# Minibinder design against an Aldo_ket_red domain-containing protein from Mucorineae

Target sequence: MPSLSNSQPLAPAAPNDMTTADCYVRIDQFLNKNSSIKQFKIEDDNHGMGMISTADPNAPKQAINMRLSQSTIGNYLINNGFQRASDGVSTYIRQ

Starting binder: SNLSVDQLFQILFRLFREVFRLQRRLRRGERVSPREVRRLLRRIRRLYRIVQRRHRQDPNSPVYTFLLRKLERKYQDASEVLRRAEQ

The predicted pose of the binder on its target:
């Protein structure tokens, strides 16, 4: 097996080098790519990585992650006209 | 007093929340002042011009391109609020 001492940093920076503004652009691109999807779910890995995914039982799940908190991603969706679902804080509905 | 990109986004979000609040009031049948909406349109246009100048200085920035597009859309949304408020 290759040694962990060969775990050189990969040249491209991980997602954690993105600014908050870059994250907003990435979220917007994801929303536009999935323009027919009404529901999205936001999760947090408790290590500063947020994930937004499509939540449509009739479509394959798509997801992206970024170094942005669940609350900040959610606020971005609210600021863009989404509503938080009444049954939880993690599901957002496009209007 | 150079506005950072983060500050531009905070102003953007404040403007968007104001448009969203006015749209919600119209949906509820509440009266919305056309004067209030015209003031909001001027604020959106002012931010658009600031971002436009920065975009000319940094045309490869996807962030400024993104901000311009969102401001254009929100200007359209607020213009529709004005039209309905004047009915």
């Amino acid at each position: 097996m290759p040694s962990l001492s060969n775990s050189q940093p990969l040249a491209p920076a991980a997602p954690n080098d993105m600014t908050t503004a870059d994250c907003y652009v990435r979220i917007d691109q994801f929303l536009n790519k999935n323009s027919s999807i009404k529901q999205f779910k936001i999760e947090d890995d408790n290590h500063g990585m947020g994930m937004i995914s499509t939540a449509d039982p009739n479509a394959p799940k798509q997801a992206i992650n970024m170094r942005l908190s669940q609350s900040t991603i959610g606020n971005y969706l609210i600021n863009n006209g989404f509503q938080r679902a009444s049954d939880g804080v993690s599901t957002y509905i496009r209007q | 007093s150079n506005l950072s990109v983060d500050q531009l986004f905070q102003i953007l979000f404040r403007l968007f929340r104001e448009v969203f609040r006015l749209q919600r009031r119209l949906r509820r049948g509440e009266r919305v002042s056309p004067r209030e909406v015209r003031r909001l349109l001027r604020r959106i246009r002012r931010l658009y011009r600031i971002v436009q100048r920065r975009h000319r200085q940094d045309p490869n920035s996807p962030v400024y391109t993104f901000l311009l597009r969102k401001l254009e859309r929100k200007y359209q949304d607020a213009s529709e609020v004005l039209r309905r408020a004047e009915q």

All structures here are modeled, and every effect on binding is a prediction drawn from them, not a measurement.

## Round 1: F13→R

F13→R, in helix 1 of the binder, gives a large predicted loss against the starting design. The phenylalanine rests against target Y24, Y76 and N79, and with arginine in its place the model finds no reliable binding pose. A flat, nonpolar ring suits a surface formed partly by tyrosines. Arginine probably gives up that fit while bringing a charge to a spot with no acidic partner. F13 stays.

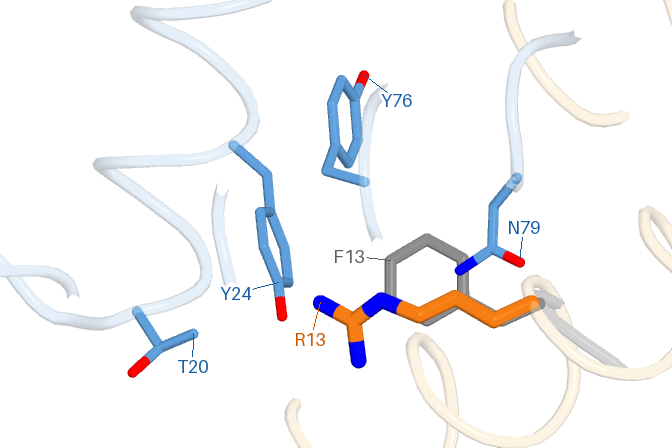
F13→R laid onto the starting design's pose near target T20, Y24, Y76 and N79, with the old side chain in gray, the new one in orange and target residues in blue. Only one of the repeated predictions is pictured each time, with dashes for its possible hydrogen bonds; the text goes by what most predictions agree on, which may be fewer bonds.

## Round 2: K70→I

Predicted binding is sharply reduced by K70→I, in binder helix 3. The lysine forms a salt bridge with target D28 and a hydrogen bond to target N80. Isoleucine is short and nonpolar and can make neither, which may be why the variant has no dependable placement on the target. The starting design remains the current lead.

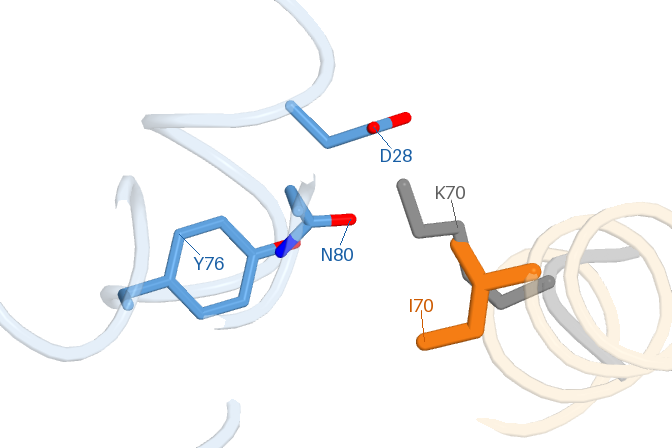
K70→I shown with target D28, Y76 and N80.

## Round 3: K70→Q

K70→Q is also far inferior by the score, and its binding pose is uncertain. Glutamine could in principle donate a hydrogen bond to target N80, but it is shorter than lysine and has no charge to pair with target D28. Together with the isoleucine result, this suggests that the position needs a positive charge on a long side chain. The mutation is dropped.

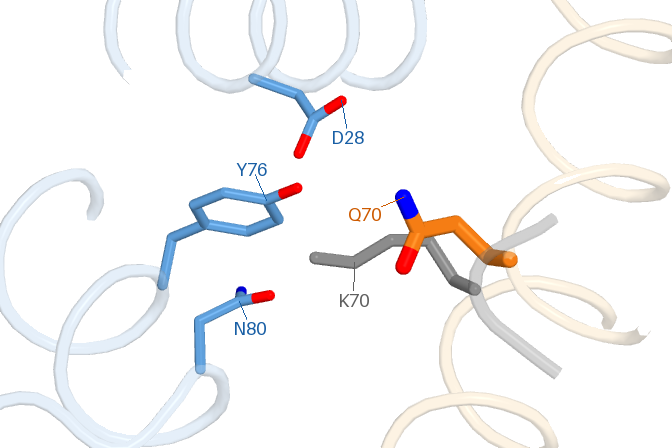
K70→Q shown with target D28, Y76 and N80.

## Round 4: F66→W

F66→W, in binder helix 3, is predicted to destabilize the complex severely. The phenylalanine lies against V25, D28 and Y76 on the target's helices, whereas the tryptophan variant cannot be placed with confidence. Both side chains are aromatic, so the likelier problem is shape: the larger indole may not fit between binder and target. The current lead keeps F66.

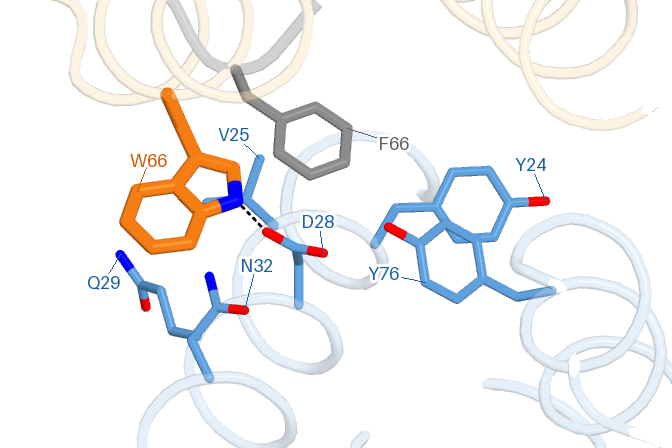
F66→W shown with target Y24, V25, D28, Q29, N32 and Y76.

## Round 5: F16→Y

A large predicted loss follows F16→Y, in binder helix 1. The original ring only grazes target N79 and N80, yet adding a hydroxyl leaves the model without a convincing pose. The longer, rigid side chain may crowd the asparagines, although such faint starting contacts do not explain the size of the effect. The starting design still leads.

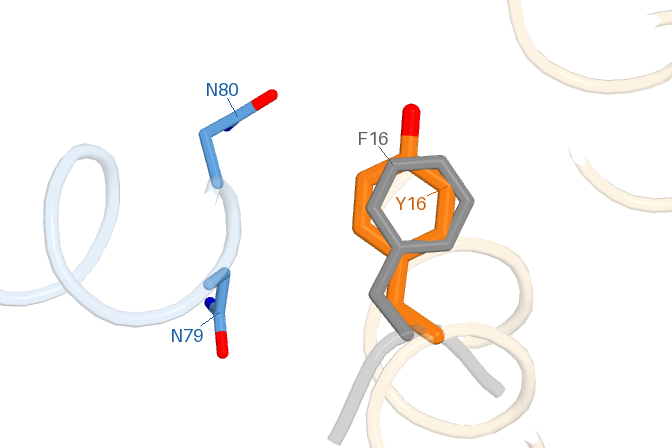
F16→Y shown with target N79 and N80.

## Round 6: K70→R

With K70→R, predicted binding is improved. Arginine keeps the salt bridge to target D28 and the hydrogen bond to target N80, and it adds a hydrogen bond to target Y76. Meanwhile, binder F66 loses its contact with that tyrosine. Unlike isoleucine and glutamine, arginine preserves charge and reach, and its broad guanidinium group can serve more partners, a plausible advantage in this setting. The variant becomes the current lead.

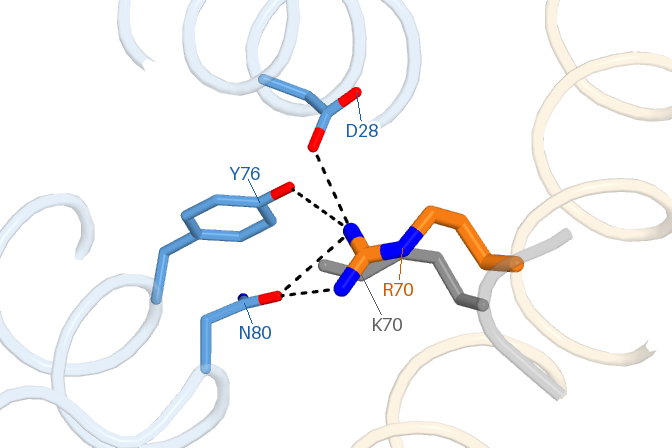
K70→R shown with target D28, Y76 and N80.

## Round 7: F16→Q

Adding F16→Q yields a predicted gain. Where phenylalanine hardly reaches the target, glutamine hydrogen-bonds to the backbone of target N79 and to target N80. A flexible amide appears to match this polar end of the target helix better than either aromatic ring. The gain comes even though binder R70 loses its hydrogen bond to target Y76. The current lead now carries F16→Q + K70→R.

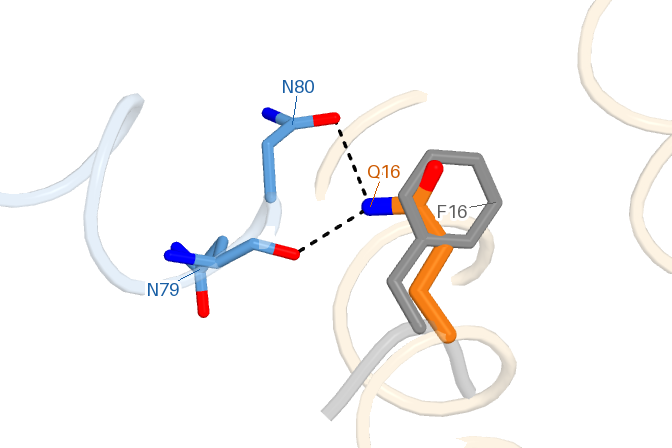
F16→Q shown with target N79 and N80.

## Round 8: F66→L

F66→L is predicted to stabilize the complex. Leucine retains the ring's contacts with target V25 and D28 and also reaches target Y24. Nearby, binder P62 and V63 both come into contact with target V25. The smaller side chain may let helix 3 settle more snugly against the target, which would agree with the poor result for bulky tryptophan. L66 joins Q16 and R70 in the current lead.

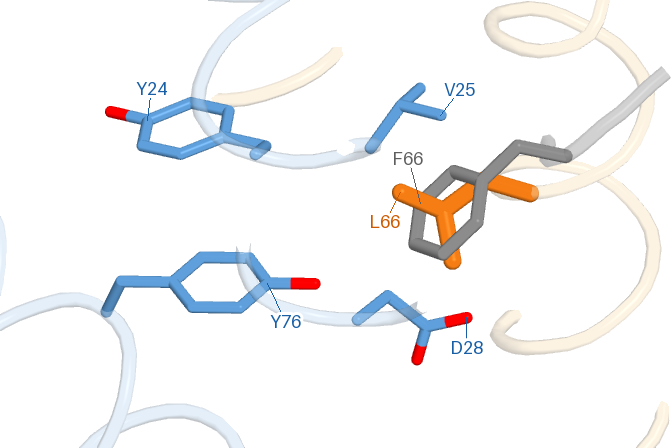
F66→L shown with target Y24, V25, D28 and Y76.

## Round 9: L66→I

By the score, L66→I is far inferior to the current lead. Isoleucine still meets target V25 and D28 but no longer touches target Y24. It has the same volume as leucine, but it branches closer to the backbone and is somewhat less favorable in a helix. Shape therefore seems to matter as well as size here, though the lost contact may not account for the whole drop. L66 is retained.

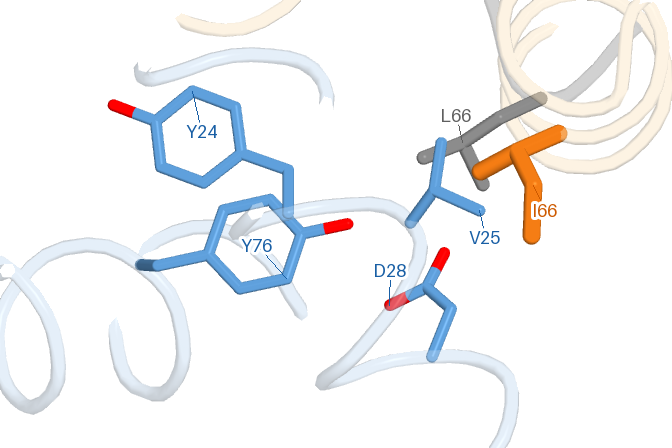
L66→I shown with target Y24, V25, D28 and Y76.

## Round 10: V63→Y

V63→Y, in binder helix 3, greatly reduces predicted binding. Valine sits against target A21 and V25. Tyrosine keeps those contacts and also touches and hydrogen-bonds to target D22, so the contacts alone do not explain the loss. One possibility is that the large ring strains a close fit that accommodates valine easily. The current lead is unchanged.

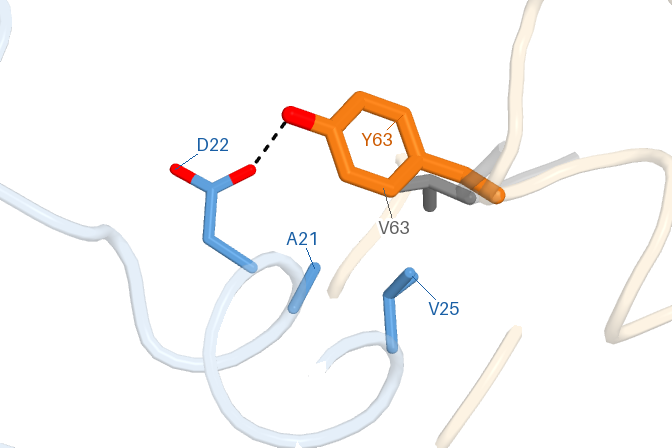
V63→Y shown with target A21, D22 and V25.

## Round 11: R70→K

R70→K, which restores the original residue, is superior by the score. Lysine maintains the salt bridge with target D28 and the hydrogen bond to target N80, but not arginine's additional packing against N80. Binder Q16 also loses its hydrogen bond to the target N79 backbone, and binder V63 loses touch with target V25.

These changes offer no clear reason for the gain. Since round 6, however, positions 16 and 66 have changed and arginine's bond to target Y76 has gone, so the preferred cation may depend on its neighbors. The current lead is now the starting design with F16→Q + F66→L.

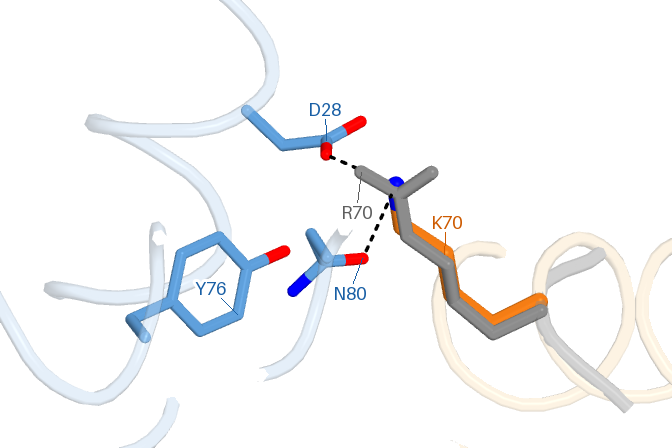
R70→K shown with target D28, Y76 and N80.

## Round 12: R69→E

Predicted binding is essentially unchanged by R69→E, in binder helix 3. The arginine forms a salt bridge with target D28, while glutamate makes no persistent contact with the target. That even a charge reversal is tolerated suggests this bridge contributes little, perhaps because binder K70 already pairs with the same aspartate. With no advantage to the mutation, R69 stays.

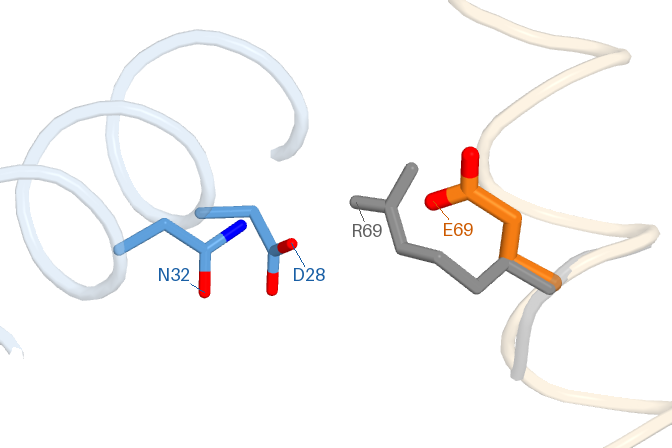
R69→E shown with target D28 and N32.

## Round 13: R69→Y

R69→Y scores about level with the current lead. Tyrosine likewise gives up the salt bridge to target D28 without finding a lasting contact of its own. Acidic, aromatic and basic side chains all fare similarly, which suggests that position 69 can point into solvent at little cost. The mutation is not carried forward.

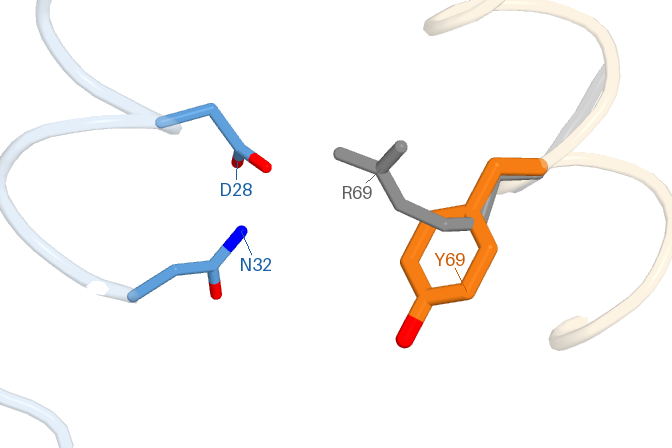
R69→Y shown with target D28 and N32.

## Round 14: F20→W

F20→W, in binder helix 1, produces a predicted loss. Phenylalanine covers target N79, N80 and the loop residue G81, but tryptophan touches only G81. Binder Q16 trades its hydrogen bond to target N80 for one to the N79 backbone, and binder R69 loses its salt bridge to target D28. The bigger ring seems to fit this edge poorly and may shift the binder slightly. F20 is kept.

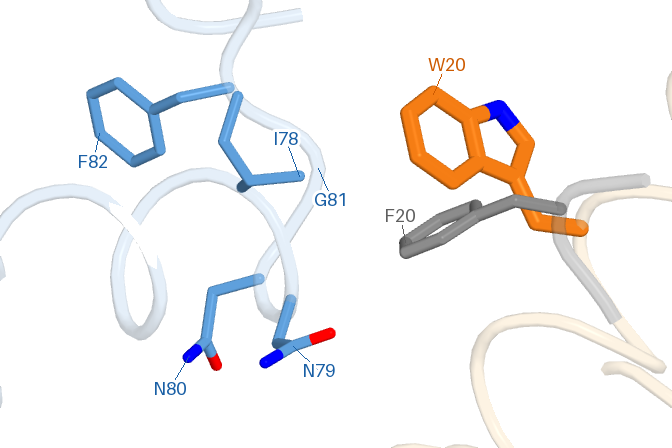
F20→W shown with target I78, N79, N80, G81 and F82.

## Round 15: F20→Q

F20→Q leaves predicted binding about the same. The ring's packing against target N79, N80 and G81 gives way to hydrogen bonds with the backbone of target I78 and N79. Backbone carbonyls near the end of a helix are often free to accept such bonds, and these may roughly make up for the lost packing. The current lead retains phenylalanine.

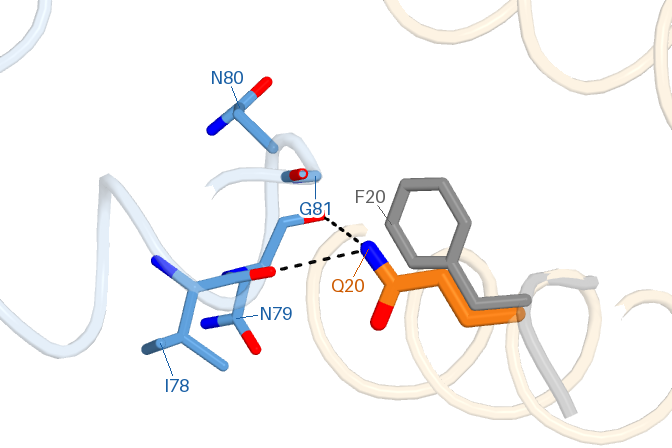
F20→Q shown with target I78, N79, N80 and G81.

## Round 16: Q16→Y

Q16→Y is predicted to destabilize the complex. Glutamine leans against target N79 and hydrogen-bonds to target N80, while tyrosine touches both without forming that bond. Tyrosine has now fared poorly in both backgrounds tested, supporting the inference that these asparagines favor a flexible polar partner over a rigid ring. Q16 stays.

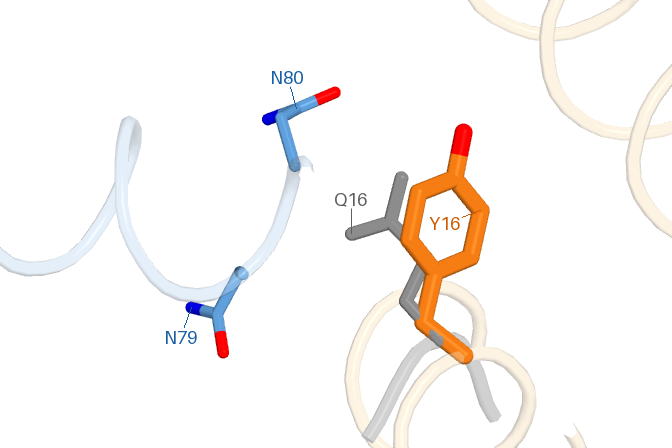
Q16→Y shown with target N79 and N80.

## Round 17: R17→H

There is no clear predicted gain or loss from R17→H, in binder helix 1. Arginine hydrogen-bonds to target N79, and the shorter histidine has no consistent contact with the target. The bond is probably worth little, as is common when water can readily replace a partner. The current lead keeps R17.

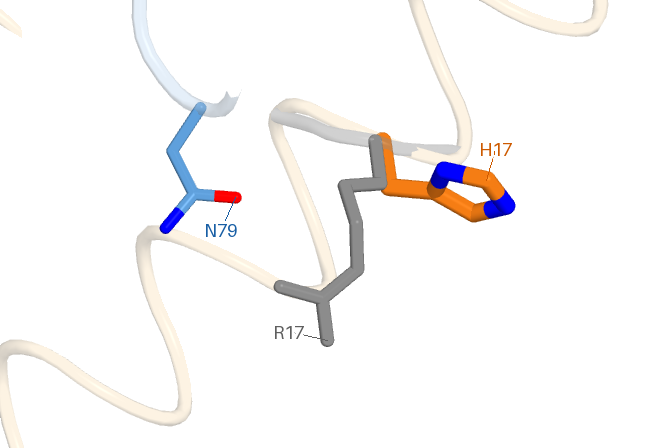
R17→H shown with target N79.

## Round 18: R17→I

R17→I is comparable to the current lead by the score. Isoleucine cannot reproduce the hydrogen bond to target N79 and only brushes target I78 and N79. Binder Q16 switches its hydrogen bond from target N80 to the N79 backbone. As with histidine, the result points to a permissive position, and the mutation is not adopted.

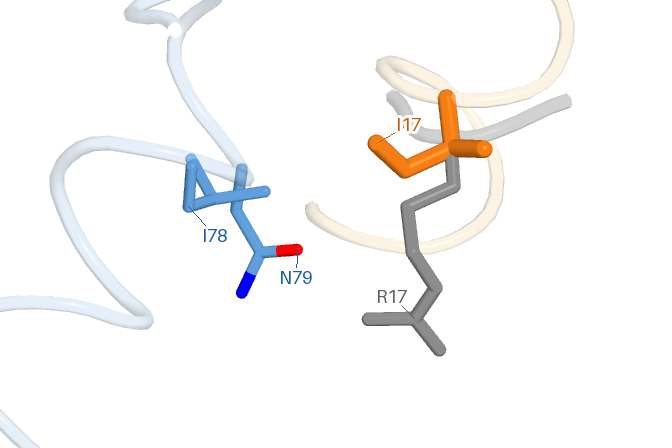
R17→I shown with target I78 and N79.

## The best design and what the target favors

The best design is the one from round 11, carrying F16→Q + F66→L. It is far superior to the starting design by the score, and its interface is modeled with confidence.

Final binder: SNLSVDQLFQILFRLQREVFRLQRRLRRGERVSPREVRRLLRRIRRLYRIVQRRHRQDPNSPVYTLLLRKLERKYQDASEVLRRAEQ

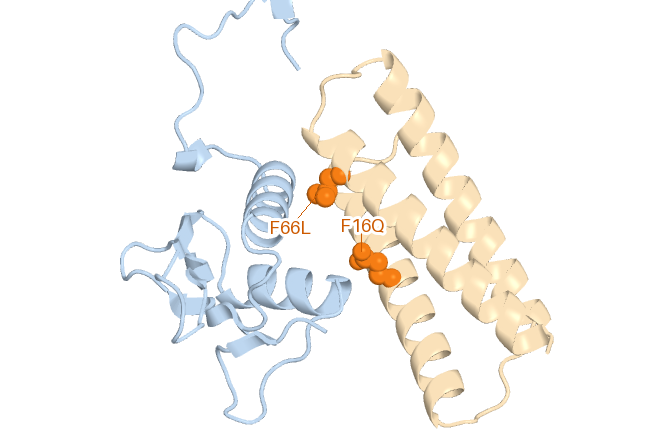
The final complex, with the target in pale blue, the binder in pale orange and the side chains of F16→Q + F66→L as orange spheres.

The predictions favor a closely fitted nonpolar core. Binder F13 lies against target Y24, Y76 and N79, and arginine is a poor substitute. At binder position 66, leucine suits target Y24, V25 and D28 better than phenylalanine, while tryptophan and isoleucine are strongly disfavored. Binder V63, next to target A21, does much better than tyrosine. Binder F9 contacts target A21 and Y24, and binder P62 contacts target V25, but neither is tested by mutation.

Among the polar contacts, the predictions favor a long, positive side chain at binder position 70 to engage target D28 and N80. Lysine is preferred alongside Q16 and L66, and the uncharged replacements tried cause large predicted losses. Binder position 16 does best with glutamine facing target N79 and N80, and tyrosine is the residue to avoid there.

At the edge, binder position 20 accepts phenylalanine or glutamine, but tryptophan is disfavored. Binder positions 17 and 69 tolerate every substitution tried, despite their modeled polar bonds, so they look like the safest places to vary.